# Side-chain replacements in a nanobody against Gar1

The target is Gar1, a component of the H/ACA RNA-protein complex, from Methanomicrobiales.

Target sequence: MKVIGRINAICGRRLMIVRCDAAQLPKLYSIVVDQRMHPVGKIMDLFGNVSKPYATVLCQDQCTSQPGEKVFAR

Starting nanobody (VHH) sequence: EVQLVESGGGLVQPGGSLTLSCAASGFTISTYSLAWYRQAPGKKRELVAYISRGGYAYYMKSVKGRFTISRDNAKNSVYLQMNSLRAEDTAVYYCAANNYALGKSYWGQGTLVTVSS

Predicted starting complex, target first:
């Protein structure tokens, strides 16, 4: 399991914005899990610039994770 | 031929408002995420606002609460409503569209916004 980064924001209850490191960019549609290995959602997009990349995660029903928590690619 | 064309830039006083438009041609924006970036003189281009394919918006702290990004898939356009403008908002504003599944990324030519008293 590989760290994607920390949650920066939750938008509209279902879209998680994750601040990433350029060396740790996840693949599109990767399954995202929390620290207890429970599925949270899927990577849907990458945006930002090389120095400040972000990933979006679409949660299944609604995001239950909080800003500041780490998320991981399975 | 793919194009993104920004319009609506200009000179505005501090505290004023301006609406930027970005019209896409040669592709449909419906499967693309969209964003506005800006570049002030002597500075790096920075993200301003992002809107997902599903319409979820995210804003940088410096503009949150003052700017609103929106998309209109029927008009193939993305907008940036800018309120409560400040001198530090002066920059060239760029529209961008991205579809990572297709490996497609498109940029507009930019439109200048000048906020000056």
């Amino acid at each position: 399991m590989k760290v994607i980064g920390r949650i920066n924001a939750i938008c509209g209850r279902r879209l998680m914005i994750v601040r990433c490191d350029a060396a740790q960019l996840p693949k599109l549609y990767s399954i995202v899990v929390d620290q207890r290995m429970h599925p949270v959602g899927k990577i849907m997009d990458l945006f930002g610039n090389v120095s400040k990349p972000y990933a979006t995660v679409l949660c299944q029903d609604q995001c239950t994770s909080q800003p500041g928590e780490k998320v991981f690619a399975r | 031929e793919v194009q993104l064309v920004e319009s609506g830039g200009g000179l505005v006083q501090p505290g004023g408002s301006l609406t930027l438009s970005c019209a896409a041609s040669g592709f449909t924006i419906s499967t693309y995420s969209l964003a506005w970036y800006r570049q002030a003189p002597g500075k790096k281009r920075e993200l301003v606002a992002y809107i997902s394919r599903g319409g979820y918006a995210y804003y940088m702290k410096s503009v949150k609460g003052r700017f609103t990004i929106s998309r209109d898939n029927a008009k193939n356009s993305v907008y940036l409503q800018m309120n409560s403008l400040r001198a530090e908002d002066t920059a060239v504003y760029y529209c961008a569209a991205n579809n990572y599944a297709l490996g497609k990324s498109y940029w507009g030519q930019g439109t200048l916004v000048t906020v000056s008293s």

Residues are numbered sequentially along each chain, not by an antibody scheme. All structures and binding effects described here come from computation rather than experiment.

The site lies mostly on Gar1 strands, where nonpolar residues such as Leu15, Ile17 and Phe47 sit alongside the acidic Asp45, and it extends to loops at Gly12, Leu28 and Gly48. In the starting complex, nanobody Ser33 and Tyr50 hydrogen-bond to Asp45, while Tyr56 and Tyr58 cover the region around Cys11. Tyr100 rests on target Leu28 and Leu46, and framework residues Tyr37 and Leu47 meet target Gly48 and Phe47, respectively.

## 1. Tyr56→Asp

In CDR2 of the starting design, Tyr56 lies against target Cys11, Gly12 and Leu15. With Asp in its place, predicted affinity increases, and this mutant becomes the best design so far. Asp56 keeps the contacts with Cys11 and Leu15 but gives up Gly12. Its negative charge may suit the neighboring target residues Arg13 and Arg14, although no salt bridge is seen.

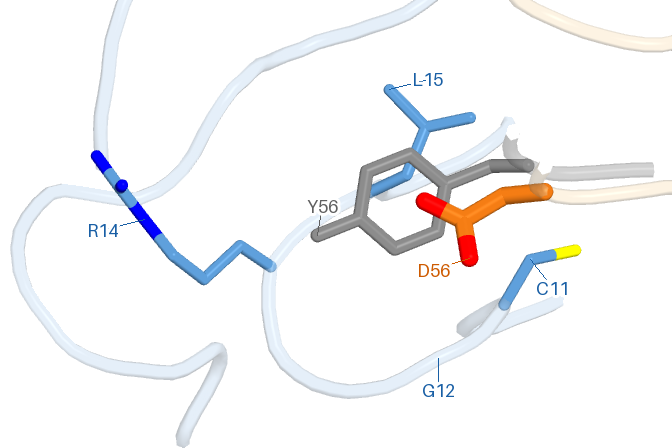
Tyr56→Asp, with the old side chain in gray, the new one in orange, and target Cys11, Gly12, Arg14 and Leu15 in blue. Only one of the repeated predictions is pictured each time, with dashes for its possible hydrogen bonds; a bond that most other predictions lack is treated as absent in the text.

## 2. Ala101→Val

Ala101, in CDR3, only grazes target Leu28 and Tyr29. The replacement is computed to be unfavorable, so Ala stays. Val makes no firmer contact with either residue, and the hydrogen bond from nanobody Asn98 to target Asp45 disappears. The branched side chain may disturb the shape of CDR3.

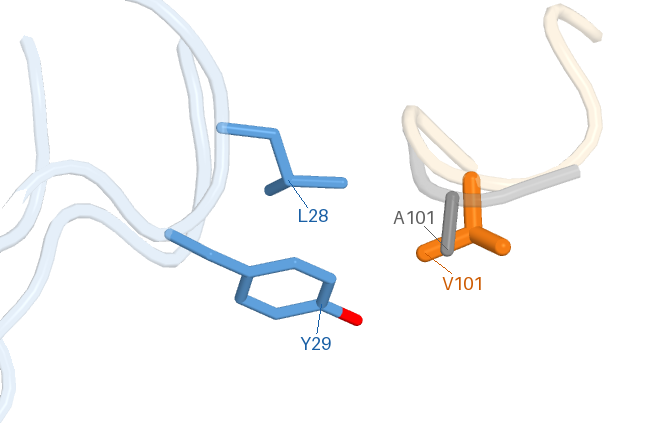
Ala101→Val beside target Leu28 and Tyr29.

## 3. Asp56→Leu

Asp56, which touches target Cys11 and Leu15, is exchanged for a nonpolar residue of similar shape. Computed binding goes down sharply. Leu56 retains only Leu15, and nanobody Tyr100 loses its contact with target Asp45. Since the shapes are alike, the loss of the carboxylate is a likely cause.

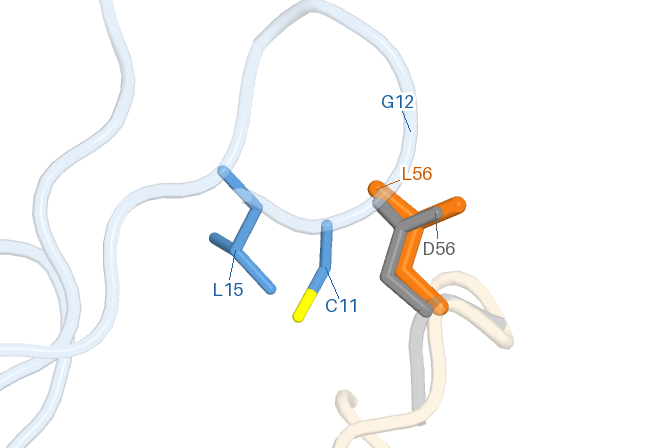
Asp56→Leu with target Cys11, Gly12 and Leu15.

## 4. Asp56→Thr

This mutant puts a small, neutral, polar residue where Asp56 meets target Cys11 and Leu15. The change is expected to hurt, and Asp is kept. Thr preserves both contacts, though nanobody Tyr58 no longer rests on target Tyr54. Touching the same residues is apparently not enough, which fits a role for charge.

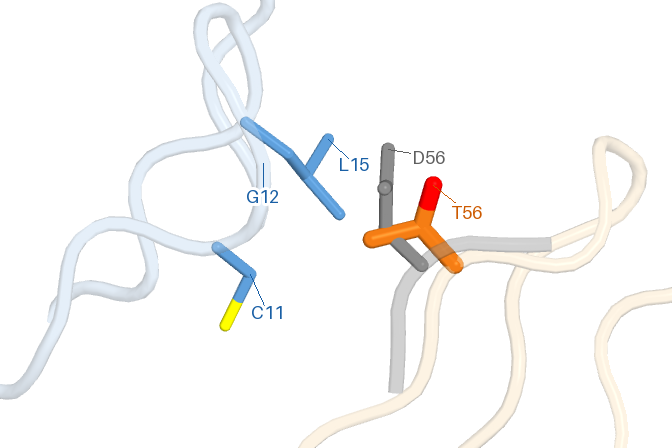
Asp56→Thr near target Cys11, Gly12 and Leu15.

## 5. Ala57→Ser

Ala57, in CDR2, makes only glancing contact with target Cys11. Adding a hydroxyl is predicted to destabilize the complex greatly, and the replacement is dropped. Ser57 touches Cys11 just as lightly, so the contacts do not explain the result.

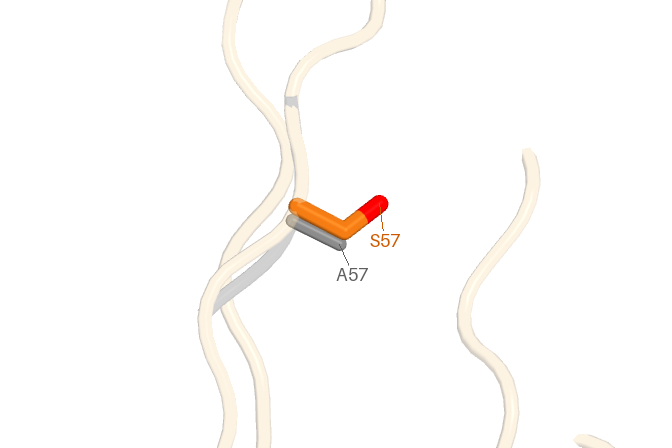
Ala57→Ser, with no target residue close enough to be drawn.

## 6. Asp56→Trp

A large indole takes the place of the carboxylate next to target Cys11 and Leu15. Predicted affinity decreases steeply. Trp56 reaches both residues and Gly12 as well, but nanobody Tyr58 loses contact with target Tyr54, as does Tyr100 with target Asp45. Besides removing the charge, the bulky ring may alter how the nanobody sits.

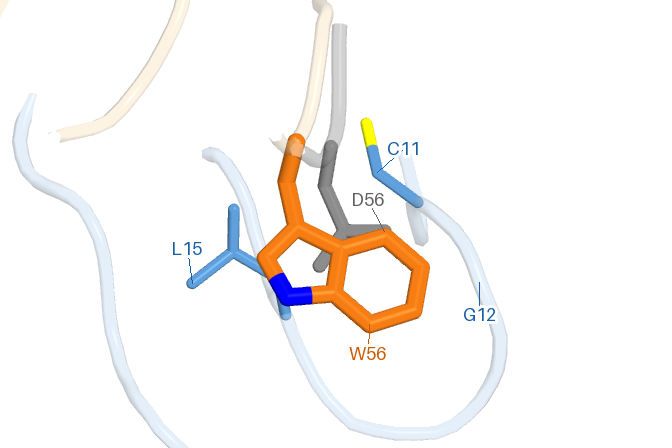
Asp56→Trp alongside target Cys11, Gly12 and Leu15.

## 7. Tyr50→Val

Tyr50, in CDR2, hydrogen-bonds to target Asp45 and lies against Asp45, Phe47 and Thr56. Val is computed to be highly unfavorable here, so Tyr remains. The mutant cannot be placed reliably on the target, leaving its contacts unknown. Val lacks both the hydroxyl and the reach of Tyr, and probably leaves a gap in the middle of the interface.

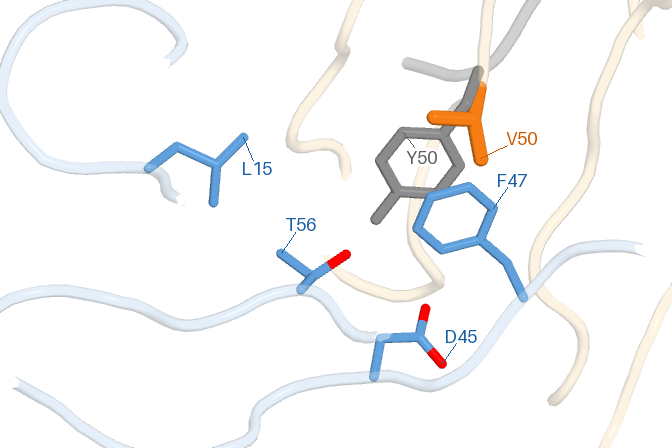
Tyr50→Val with target Leu15, Asp45, Phe47 and Thr56.

## 8. Tyr58→Arg

Tyr58, also in CDR2, hydrogen-bonds to target Asn8 and covers Ala9, Cys11, Ile17, Phe47 and Tyr54. With Arg, computed binding goes down by a wide margin, and Tyr is retained. No dependable binding geometry emerges. A flexible, charged chain is presumably a poor substitute for a flat ring on this largely nonpolar patch.

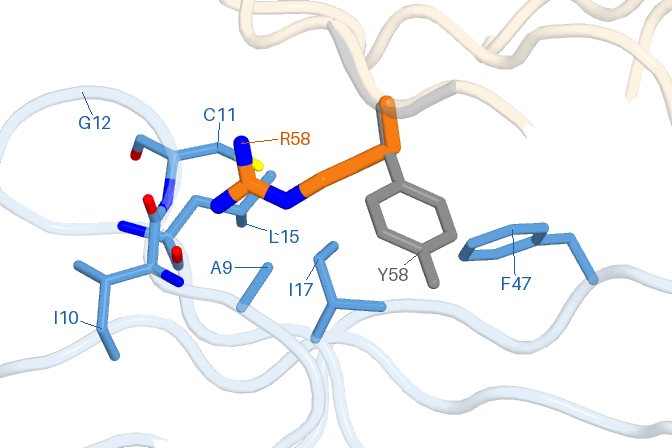
Tyr58→Arg, laid onto the earlier design's pose, with target residues including Ala9, Cys11, Ile17 and Phe47.

## 9. Asp56→Phe

Here a nonpolar ring replaces Asp56 at its contact with target Cys11 and Leu15. This is expected to hurt considerably. Phe56 touches only Leu15. Nanobody Tyr50 trades its packing against target Thr56 for a hydrogen bond, and Tyr100 loses contact with target Asp45. As with Leu and Trp, hydrophobic bulk seems unable to stand in for the charge.

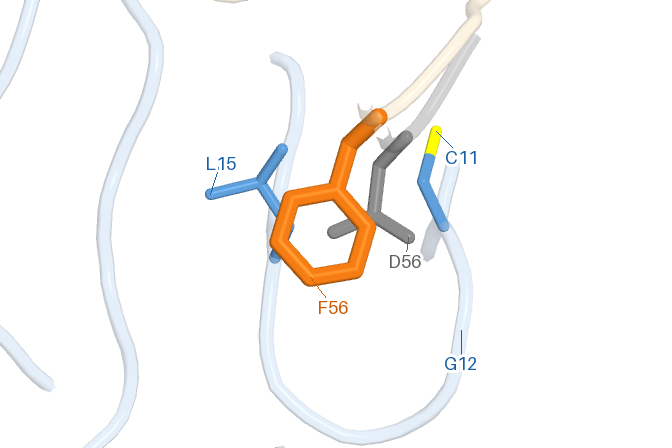
Asp56→Phe next to target Cys11, Gly12 and Leu15.

## 10. Tyr58→Leu

An aliphatic side chain replaces the tyrosine that bonds to target Asn8 and spans the patch around Ile17 and Phe47. The complex is predicted to be strongly destabilized, and the best design so far is unchanged. Leu58 contacts target Cys11, Leu15, Ile17 and Thr56 in a shifted pose. Nanobody Met60 and Asn98 now touch target Ile17 and Phe47, respectively. In the framework, however, Tyr37 loses its hydrogen bond and packing with target Gly48, and Arg45 loses its backbone hydrogen bond to target Asn49. Hydrophobicity alone appears insufficient: Tyr58 may help orient the whole nanobody.

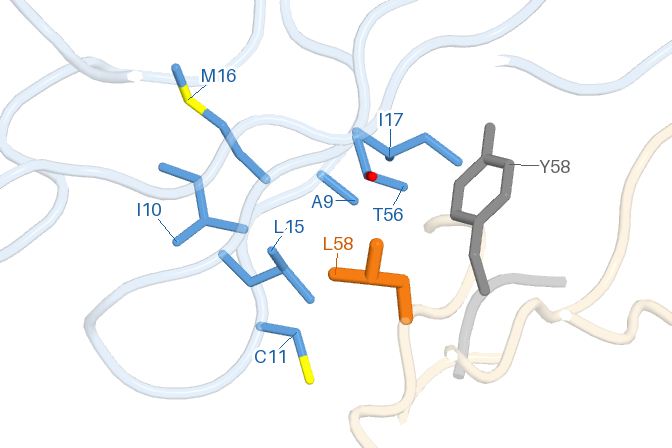
Tyr58→Leu with target residues including Cys11, Leu15, Ile17 and Thr56.

## 11. Ser52→Ala

Ser52, in CDR2, just brushes target Leu15. Computed binding goes up when its hydroxyl is removed, and Ala52 joins Asp56 in the best design so far. The contact with Leu15 stays marginal and offers no clear explanation. One possibility is that a methyl group suits this nonpolar neighbor better than a hydroxyl does.

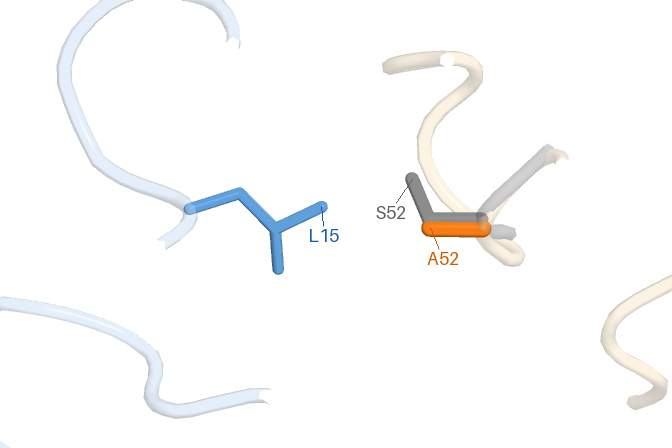
Ser52→Ala beside target Leu15.

## 12. Tyr100→Trp

In the best design so far, Tyr100 of CDR3 hydrogen-bonds to the backbone of target Pro26 and rests on Leu28, Asp45 and Leu46. Trp is predicted to stabilize the complex and is carried forward. It gives up the Pro26 bond but keeps the other contacts and extends to target Lys27, Ile43 and Met44. Nanobody Tyr50 also gains packing against target Asp45. The broader surface covered by the indole probably outweighs the lost hydrogen bond.

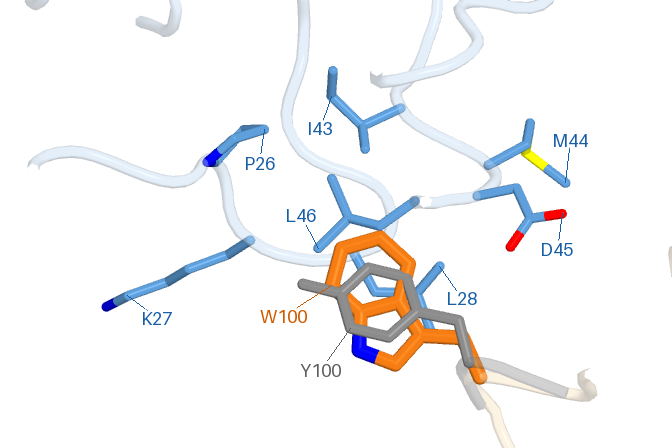
Tyr100→Trp with target Pro26 to Leu28 and Ile43 to Leu46.

## 13. Trp100→Phe

Trp100 touches target Lys27, Leu28 and the stretch from Ile43 to Leu46. Predicted affinity decreases with Phe, so Trp stays. The smaller ring reaches only Leu28, Asp45 and Leu46, supporting the inference that this part of Gar1 rewards a large aromatic surface.

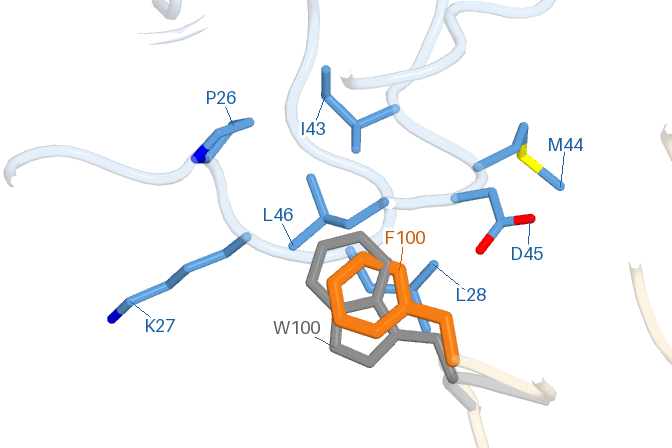
Trp100→Phe with target Pro26 to Leu28 and Ile43 to Leu46.

## 14. Asp56→Gly

This replacement removes the side chain that meets target Cys11 and Leu15. It is computed to be unfavorable and is not kept. Gly56 scarcely reaches Leu15. Nanobody Ala52 and Tyr58 gain packing against target Leu15 and Asn8, respectively, and Tyr50 switches from packing to hydrogen bonding with target Thr56. These adjustments apparently do not make up for the missing carboxylate.

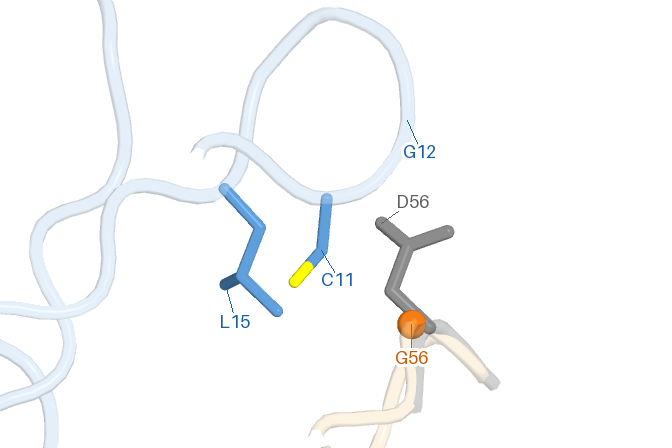
Asp56→Gly near target Cys11, Gly12 and Leu15.

## 15. Asn98→Thr

Asn98, in CDR3, hydrogen-bonds to target Asp45. With Thr, computed binding goes down markedly, and Asn is retained. Thr98 makes no consistent contact with the target. Its hydroxyl sits closer to the backbone than the Asn amide and probably cannot reach the carboxylate.

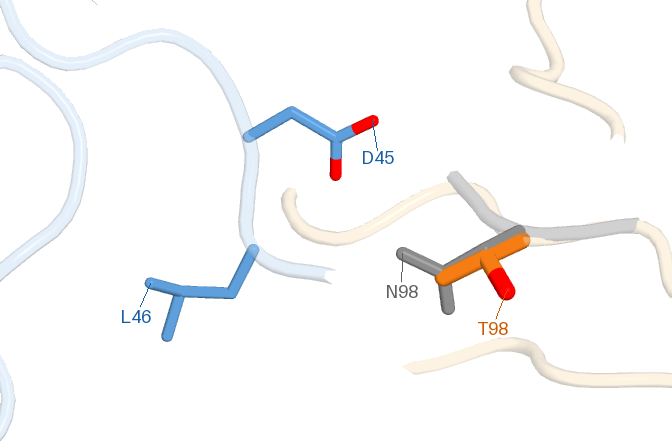
Asn98→Thr with target Asp45 and Leu46.

## 16. Tyr50→Leu

Leu replaces the tyrosine that bonds to target Asp45 and contacts Phe47 and Thr56. Predicted affinity decreases greatly, and the mutant is set aside. As with Val, the modelled pose is too uncertain to assign contacts. A longer aliphatic chain is no remedy, which suggests a need for the ring, the hydroxyl or both.

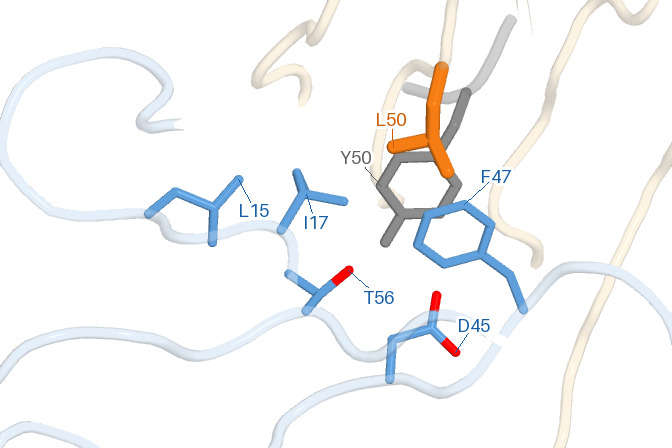
Tyr50→Leu with target Leu15, Ile17, Asp45, Phe47 and Thr56.

## The resulting design and what Gar1 favors

The best design overall is Ser52→Ala/Tyr56→Asp/Tyr100→Trp. Its predicted binding is far better than that of the starting nanobody, and its interface is modelled with confidence.

Final sequence: EVQLVESGGGLVQPGGSLTLSCAASGFTISTYSLAWYRQAPGKKRELVAYIARGGDAYYMKSVKGRFTISRDNAKNSVYLQMNSLRAEDTAVYYCAANNWALGKSYWGQGTLVTVSS

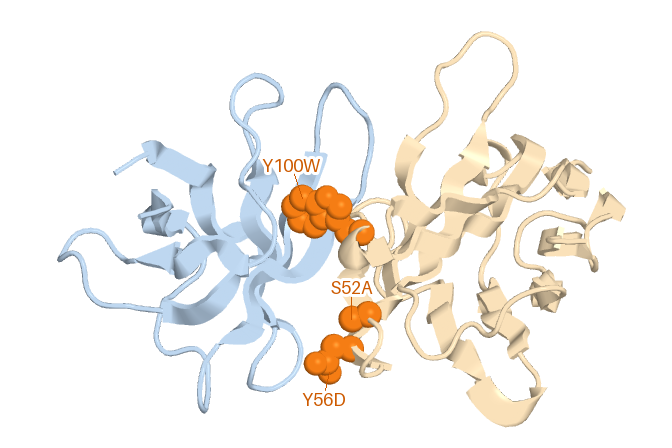
The whole final complex, with Gar1 in pale blue, the nanobody in pale orange, and the side chains of Ala52, Asp56 and Trp100 as orange spheres.

The predictions favor a binder that covers the Gar1 strands with aromatic rings and surrounds target Asp45 with hydrogen-bond donors, here Ser33, Tyr50 and Asn98. Tyrosine is preferred at nanobody positions 50 and 58, where it combines packing with a hydrogen bond. Position 100 favors the broad ring of Trp over Tyr or Phe. Framework residues Tyr37, Arg45 and Leu47 complete the interface around target Phe47 to Asn49, although these, like Ser33, are not varied here.

Near target Leu15, the predictions favor Ala over Ser at nanobody position 52 and a short, acidic side chain at 56. They disfavor every neutral residue tried at 56, notably Leu, Phe and Trp. They also argue against non-aromatic residues at 50 and 58 and against the shorter reach of Thr at 98. Light contact does not make a position free to change: Ala is favored over Ser at 57 and over Val at 101, even though these positions hardly reach the target.